Substitutions in an antibody Fv directed at the PUA domain of Streptococcus pneumoniae glutamate 5-kinase

Target sequence: QGSIWVDKGAAEALSQHGKSLLLSGIVEAEGAFSYGDIVTVFDKESGKSLGKGRVQFGASALEDMLRSQKAKGVLIYRDDW

Starting Fv, with each chain numbered sequentially: VH: EVQLVESGGGLVQPGGSLRLSCAASGFDIYYYIIHWVRQAPGKGLEWVAYIRLIGYSKYYADSVKGRFTISADTSKNTAYLQMNSLRAEDTAVYYCARAEMVEDSGYVADEYIAYWGQGTLVTVSS VL: DIQMTQSPSSLSASVGDRVTITCRASQSIDDFLAWYQQKPGKAPKLLIYSADKLQSGVPSRFSGSRSGTDFTLTISSLQPEDFATYYCQQAYKSPRTFGQGTKVEIK

Predicted starting complex, target first:
């Protein structure tokens, strides 16, 4: 039960079909979720749901990685949407 | 330098089993998706399976589901394909291969098979 | 499963010729298509990813294009080293699937 909010560029790319979502496309994470959970991904600008996927990082780890500004990795692999 | 070396191929009777190994060097398999792709003599390429250790995801082609199991041992930097209940149509050169994550827009990425081993021949014959 | 229908199955061409190979997907795969080159006795080599993007180290005479579910690999001026079999592959969904291949014979 968690939400991931992405910027305009990532939202546009994801609107077609599931691509692997990189950490660099994430603006904000909300809610409590663990590694392997299914979360909902939203376009930050429009509020529109872009789909659901299995995450490779829990909320706490993800927030720490986003804060570092050097975080690299895949949050949701394409086959996990 | 990235290398993938397959081994474990050979001649086996129908119904038999073999375990293929894919020894990787020049990179840590934990961080990459490893595929198996096969090619029957004189025929085209057929995707078999992949494993992604991050998230521990495995996918199999319908033709091998229930008979083949993909696995990996990070301490040996090696992926494996356990092949059971082998059939004549499983006769092929088996390649292991590493996928690359390719950034599309800096925010999302796609994956494509990019590095291939030399292959190991499996012959299933009476 | 997504079927990839590739044509022609073989062709002969001279050095310098423009060569075109096509691949049709049985359903929409967006731009998730790769092209591979395989020489006899060797493993395949990635040429094109995302339908039209050239892999690093691949000569610019290779190009890819997409129209709907139809995909094309073009070699603008065939060279002797381009003798090979070419495969398309959809990277959209598991199971990944390949076209049946196109053998290009030089001269």
């Amino acid at each position: 039960q968690g939400s991931i909010w992405v910027d305009k560029g990532a939202a546009e790319a994801l609107s077609q079909h599931g691509k692997s979502l990189l950490l660099s496309g994430i603006v904000e994470a909300e809610g409590a979720f663990s590694y392997g959970d299914i979360v909902t991904v939203f376009d930050k600008e429009s509020g529109k749901s872009l789909g659901k996927g299995r995450v490779q990082f829990g909320a706490s780890a993800l927030e720490d990685m986003l804060r570092s500004q050097k975080a690299k990795g895949v949050l949701i692999y394409r086959d996990d949407w | 330098e990235v290398q993938l070396v397959e081994s474990g191929g050979g001649l086996v009777q129908p119904g038999g089993s073999l375990r293929l190994s894919c020894a990787a060097s020049g990179f840590d398999i934990y961080y990459y998706i490893i595929h198996w792709v096969r090619q029957a003599p004189g025929k085209g390429l057929e995707w078999v399976a992949y494993i992604r250790l991050i998230g521990y995801s495995k996918y199999y082609a319908d033709s091998v589901k229930g008979r083949f199991t993909i696995s990996a041992d990070t301490s040996k930097n090696t992926a494996y394909l356990q092949m059971n209940s082998l059939r004549a149509e499983d006769t092929a050169v088996y390649y292991c291969a590493r996928a690359e994550m390719v950034e599309d827009s800096g925010y999302v990425a796609d994956e494509y098979i990019a590095y291939w081993g030399q292959g190991t021949l499996v012959t299933v014959s009476s | 499963d997504i079927q990839m229908t590739q044509s022609p199955s073989s062709l002969s061409a001279s050095v310098g010729d423009r060569v075109t190979i096509t691949c049709r997907a049985s359903q929409s795969i967006d731009d998730f298509l790769a092209w591979y080159q395989q020489k006899p006795g060797k493993a395949p080599k990635l040429l094109i990813y995302s339908a039209d993007k050239l892999q690093s180290g691949v000569p610019s005479r290779f190009s890819g294009s997409r129209s709907g579910t139809d995909f094309t690999l073009t070699i603008s001026s065939l060279q002797p080293e381009d003798f090979a079999t070419y495969y398309c592959q959809q990277a959209y969904k598991s199971p990944r699937t390949f076209g049946q291949g196109t053998k290009v014979e030089i001269k």

The structures and binding effects described here, however plausible, are computed predictions and have not been measured.

1. The first trial puts proline in place of heavy Met101, in CDR-H3. The starting design, which serves as the current lead, cannot be placed reliably on the target, so the methionine's contacts are unknown. The variant ranks lower. Its placement is also uncertain, leaving no structural explanation.

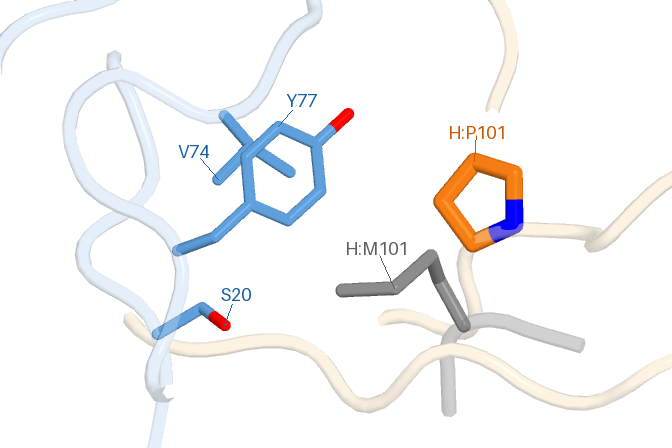
Proline (orange) in place of heavy Met101 (gray), with target Ser20, Val74 and Tyr77 (blue). In every panel, a dashed line is a polar contact in that particular model; the text goes by what most predictions agree on, which may be fewer bonds.

2. Lysine takes the place of light Ser94, a CDR-L3 residue with no assignable partner. The substitution is predicted to weaken binding, and no dependable binding geometry emerges to show why.

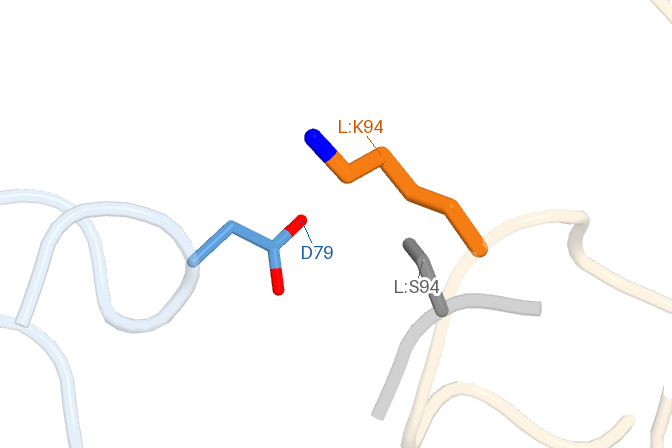
Lysine in place of light Ser94, with target Asp79.

3. CDR-H2 receives tyrosine in place of heavy Gly55 and histidine in place of heavy Tyr59, both with undetermined contacts. The pair is predicted to be deleterious. The complex remains ill defined, and the two effects cannot be separated.

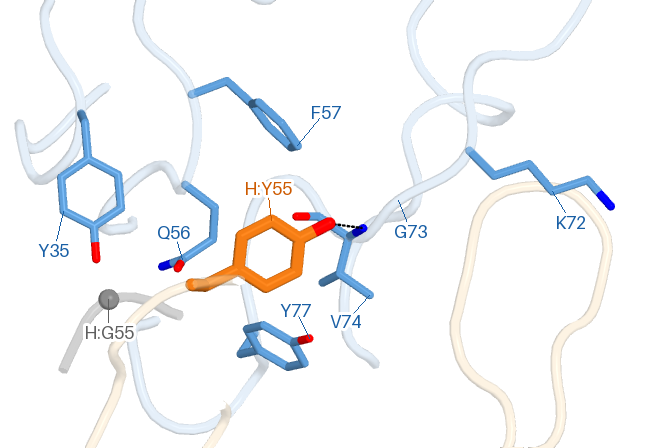
Tyrosine in place of heavy Gly55, with target residues including Tyr35, Gln56 and Tyr77.

4. Glutamate is tried in place of heavy Tyr50, another CDR-H2 residue whose partners are unknown. Predicted affinity is lower, again without a trustworthy structure to interpret.

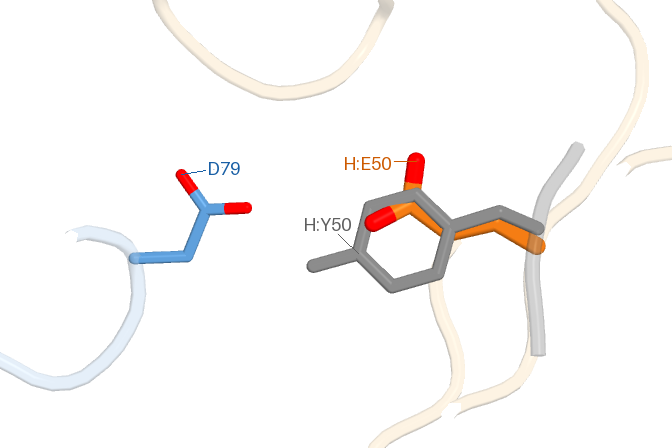
Glutamate in place of heavy Tyr50, with target Asp79.

5. This trial combines tryptophan in place of heavy Ile54 (CDR-H2) with leucine in place of heavy Asp110 (CDR-H3). Neither original residue has established contacts. The design ranks lower, and the added hydrophobic surface leaves its position on the target unresolved.

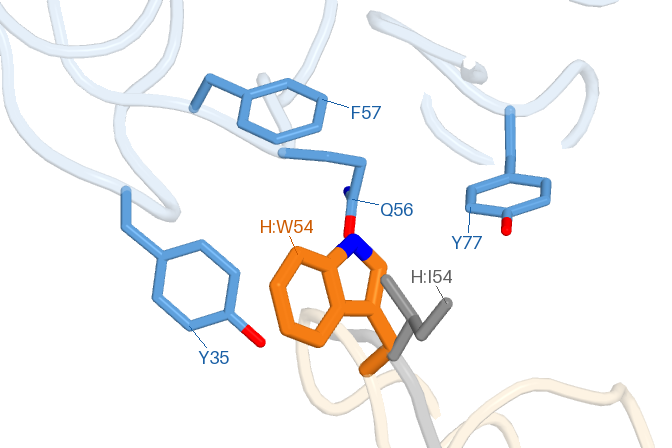
Tryptophan in place of heavy Ile54, with target Tyr35, Gln56, Phe57 and Tyr77.

6. Glycine in place of heavy Tyr107 (CDR-H3) accompanies isoleucine in place of light Ser94, both at positions without defined contacts. The pair is predicted to strengthen binding and becomes the current lead. An interface can now be described: heavy Gly107 forms a main-chain hydrogen bond with the backbone of target Leu22, and light Ile94 rests against target Asp79. Removing the ring may let the two backbones approach, although either substitution could account for the gain.

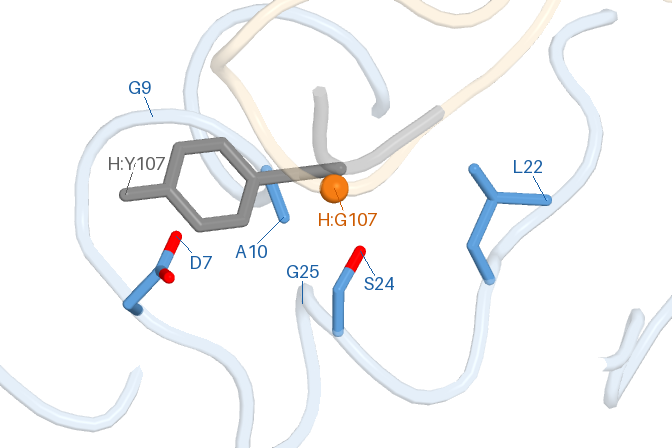
Glycine in place of heavy Tyr107, with target residues including Ala10, Leu22 and Ser24.

7. Leucine goes in place of light Phe32 (CDR-L1), which lies against target Lys19 and Arg78, and aspartate in place of light Ala91 (CDR-L3), whose backbone hydrogen-bonds to that arginine. The modelled interaction gets stronger, and both are carried forward. Light Leu32 contacts target Gly18 and Lys19, light Asp91 keeps the backbone bond, and light Tyr92 now reaches target Gly18. A smaller side chain may fit this loop better, and an acid plausibly suits its basic surroundings, but neither is tested alone.

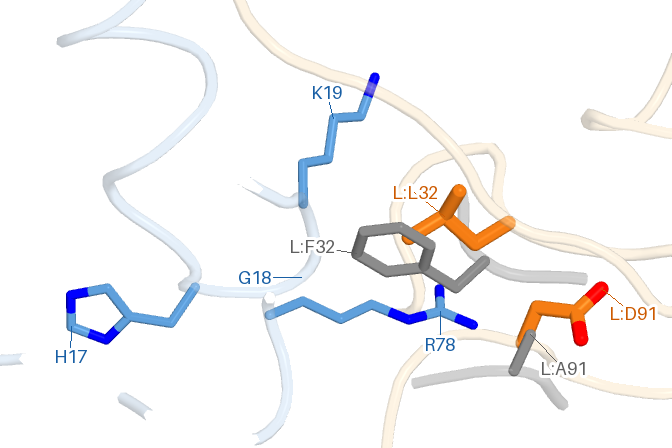
Leucine and aspartate in place of light Phe32 and Ala91, with target His17, Gly18, Lys19 and Arg78.

8. Tyrosine in place of heavy Gly55 is now paired with aspartate in place of heavy Tyr56. The glycine backbone hydrogen-bonds to target Tyr35, which heavy Tyr56 only grazes. Predicted affinity is much lower. Heavy Tyr55 retains the bond and meets target Tyr35, Gln56 and Tyr77, whereas heavy Asp56 finds no lasting partner. These contacts do not explain the loss; the loop may depend on glycine's flexibility or on the original aromatic ring.

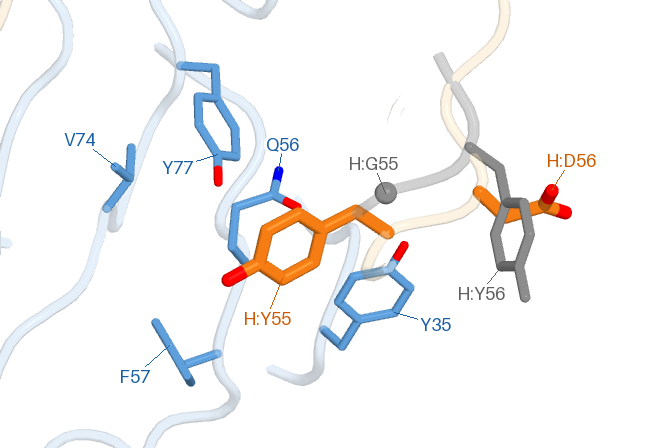
Tyrosine and aspartate in place of heavy Gly55 and Tyr56, with target residues including Tyr35, Gln56 and Tyr77.

9. Tyrosine is introduced in place of light Leu32, which touches target Gly18 and Lys19, and histidine in place of light Arg96 (CDR-L3), which forms a salt bridge with target Asp79 close to the like-charged target Arg78. The combination is predicted to weaken binding. Light Tyr32 contacts target His17 and Lys19 and hydrogen-bonds to the Gly18 backbone, but light His96 merely brushes target Arg78. Light Asp31 also loses its bridge to target Lys19, and light Tyr92 leaves target Gly18. The lost ion pairs probably outweigh the new contacts.

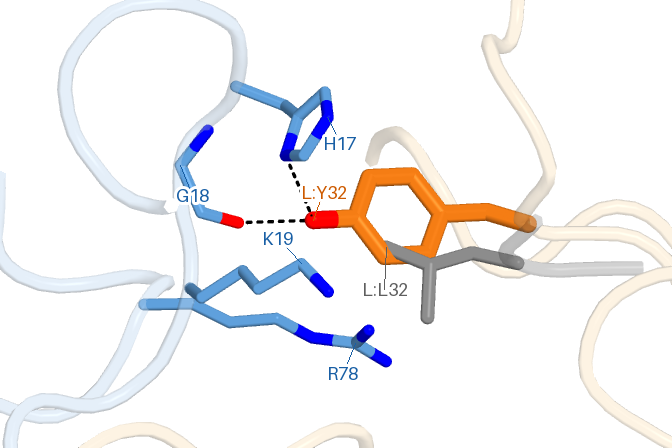
Tyrosine in place of light Leu32, with target His17, Gly18, Lys19 and Arg78.

10. Tryptophan in place of heavy Glu111 (CDR-H3) comes with glutamine in place of light Asp91. Both acids engage target Arg78, the glutamate through packing and a salt bridge, the aspartate through its backbone. The variant ranks lower. Heavy Trp111 lies against target Tyr77, and light Gln91 scarcely reaches the arginine, which bonds to the light Tyr92 backbone instead. Heavy Asp110 gains contact with target Lys19, while heavy Met101 loses target Val74. Removing both acids may leave the arginine's charge poorly compensated.

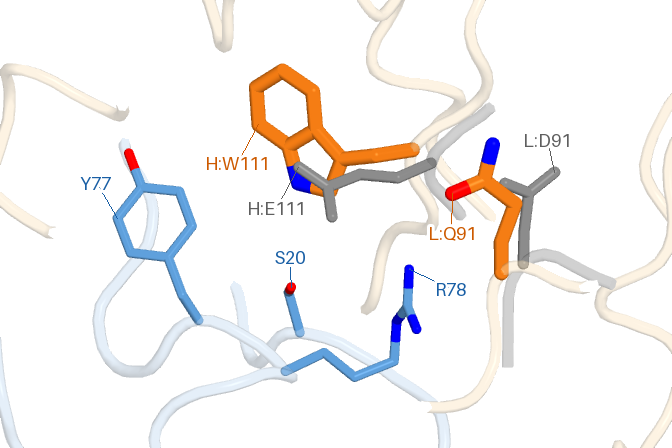
Tryptophan and glutamine in place of heavy Glu111 and light Asp91, with target Ser20, Tyr77 and Arg78.

11. Isoleucine alone is tried in place of heavy Glu111, the salt-bridge partner of target Arg78. It is predicted to be about neutral and is not retained. The isoleucine contacts target Tyr77, while target Arg78 trades its bond to the light Asp91 backbone for bonding and packing with light Tyr92, and no longer sits close to light Arg96. The bridge from heavy Asp104 to target Lys19 is lost. New packing and reduced repulsion may offset the missing ion pairs, suggesting that this glutamate is replaceable.

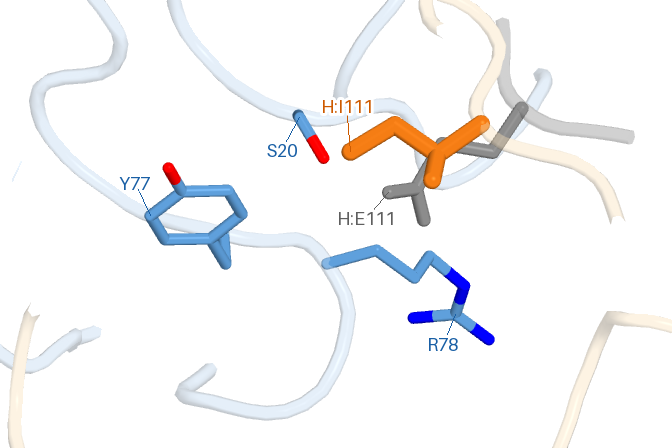
Isoleucine in place of heavy Glu111, with target Ser20, Tyr77 and Arg78.

12. Phenylalanine takes the place of heavy Gly106 (CDR-H3), which shares a backbone-to-backbone hydrogen bond with target Ala10. Predicted affinity is higher, making this the current lead. The new residue packs against target Gly9 and Ala10, whose small size probably leaves room for a ring on the helix. That packing appears to outweigh the loss of the backbone bond and of the bridge between heavy Asp104 and target Lys19.

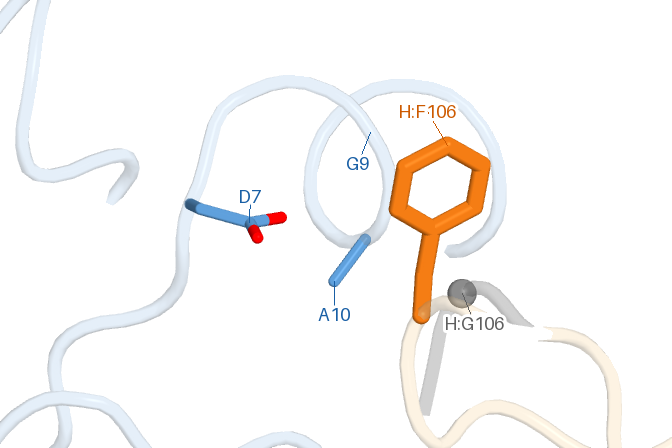
Phenylalanine in place of heavy Gly106, with target Asp7, Gly9 and Ala10.

13. Proline is put in place of heavy Gly107, the backbone partner of target Leu22. The modelled interaction gets much weaker. The bond persists and proline touches target Ala10, Ser24 and Gly25, but heavy Phe106 loses its packing and heavy Glu103 its hydrogen bond to target Ser24. Heavy Glu111 also comes near the like-charged target Asp79. The rigid ring likely distorts the loop at its neighbours' expense.

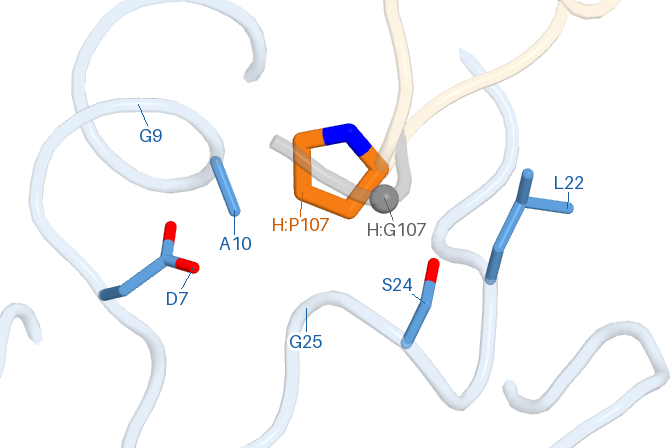
Proline in place of heavy Gly107, with target residues including Ala10, Leu22, Ser24 and Gly25.

14. CDR-H1 receives glutamate in place of heavy Ile33, which has no persistent contact with the target. The substitution is predicted to be strongly beneficial and joins the current lead. Heavy Glu33 forms a salt bridge with target Arg78, although it lies near target Asp79. Light Asp91 gives up a bridge to the same arginine, and light Tyr92 a hydrogen bond to the target Gln16 backbone. The glutamate may simply be the better-placed counter-charge.

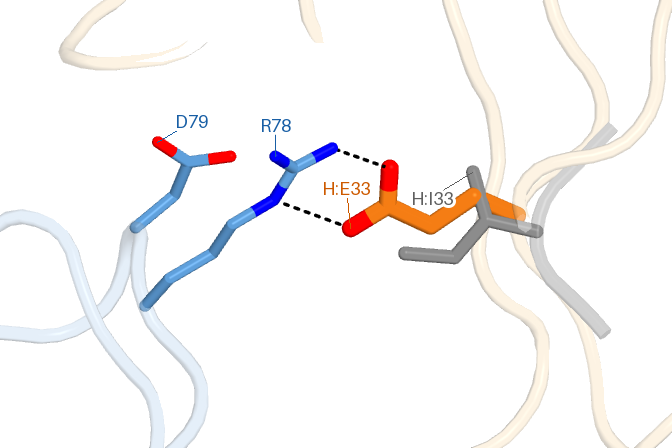
Glutamate in place of heavy Ile33, with target Arg78 and Asp79.

15. Phenylalanine in place of light Leu32 and alanine in place of light Asp91 restore the starting residues. The leucine touches target Gly18 and Lys19, and the aspartate backbone bonds to target Arg78. The design ranks far lower. Light Phe32 spans target His17 to Lys19, but light Ala91 makes only marginal contact with the arginine. Heavy Glu111 loses its bridge to target Arg78, light Asp31 its bridge to target Lys19, and light Ser28 its hydrogen bond to target Gln16, while heavy Arg52 nears target Arg54. Together, the leucine and aspartate seem to support a wider polar network.

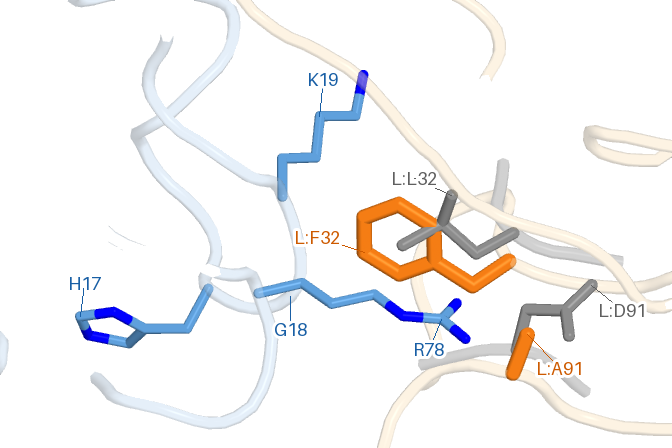
Phenylalanine and alanine in place of light Leu32 and Asp91, with target His17, Gly18, Lys19 and Arg78.

The best design overall comes from trial 14 and carries heavy Glu33, Phe106 and Gly107 with light Leu32, Asp91 and Ile94. It ranks far higher than the start, and its interface is modelled with confidence.

Final sequence: VH: EVQLVESGGGLVQPGGSLRLSCAASGFDIYYYEIHWVRQAPGKGLEWVAYIRLIGYSKYYADSVKGRFTISADTSKNTAYLQMNSLRAEDTAVYYCARAEMVEDSFGVADEYIAYWGQGTLVTVSS VL: DIQMTQSPSSLSASVGDRVTITCRASQSIDDLLAWYQQKPGKAPKLLIYSADKLQSGVPSRFSGSRSGTDFTLTISSLQPEDFATYYCQQDYKIPRTFGQGTKVEIK

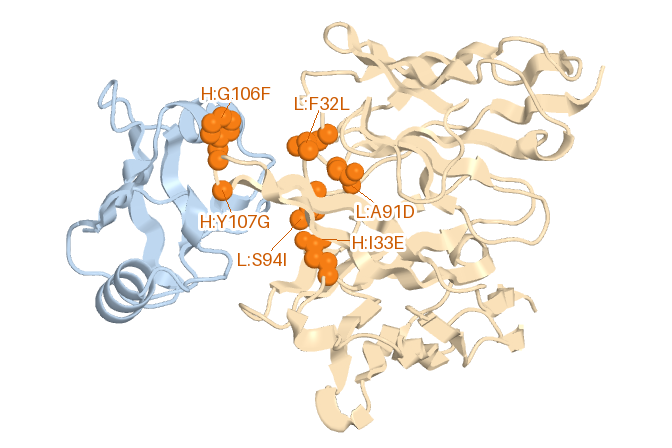
The final complex, with the target pale blue, the binder pale orange and side chains that differ from the start as orange spheres.

The predictions favor a binder that complements the target's charged loops. Target Arg78 is met by acids at heavy 33 and 111, of which the first has the clearer support, and target Lys19 by aspartates at light 31 and heavy 110. Target Asp79 pairs with light Arg96 and is flanked by light Ile94 and the hydrogen-bonding heavy Tyr50 and Tyr59. Leucine at light 32 and aspartate at light 91 are favored as a pair.

In CDR-H3, the models prefer an aromatic side chain at heavy 106, against target Gly9 and Ala10, and glycine at heavy 107. The backbones of heavy Gly107 and Ala109 bond to target Leu22 and Ser20, while heavy Met101 and Val108 provide hydrophobic packing.

The predictions argue against proline at heavy 101 or 107, glutamate at heavy 50 and lysine at light 94. On evidence from paired substitutions only, they also disfavor tyrosine at heavy 55, aromatic residues at light 32, loss of light Arg96 and removing two acids at once beside target Arg78. Extra local contact is not expected to help when it disrupts these surrounding interactions.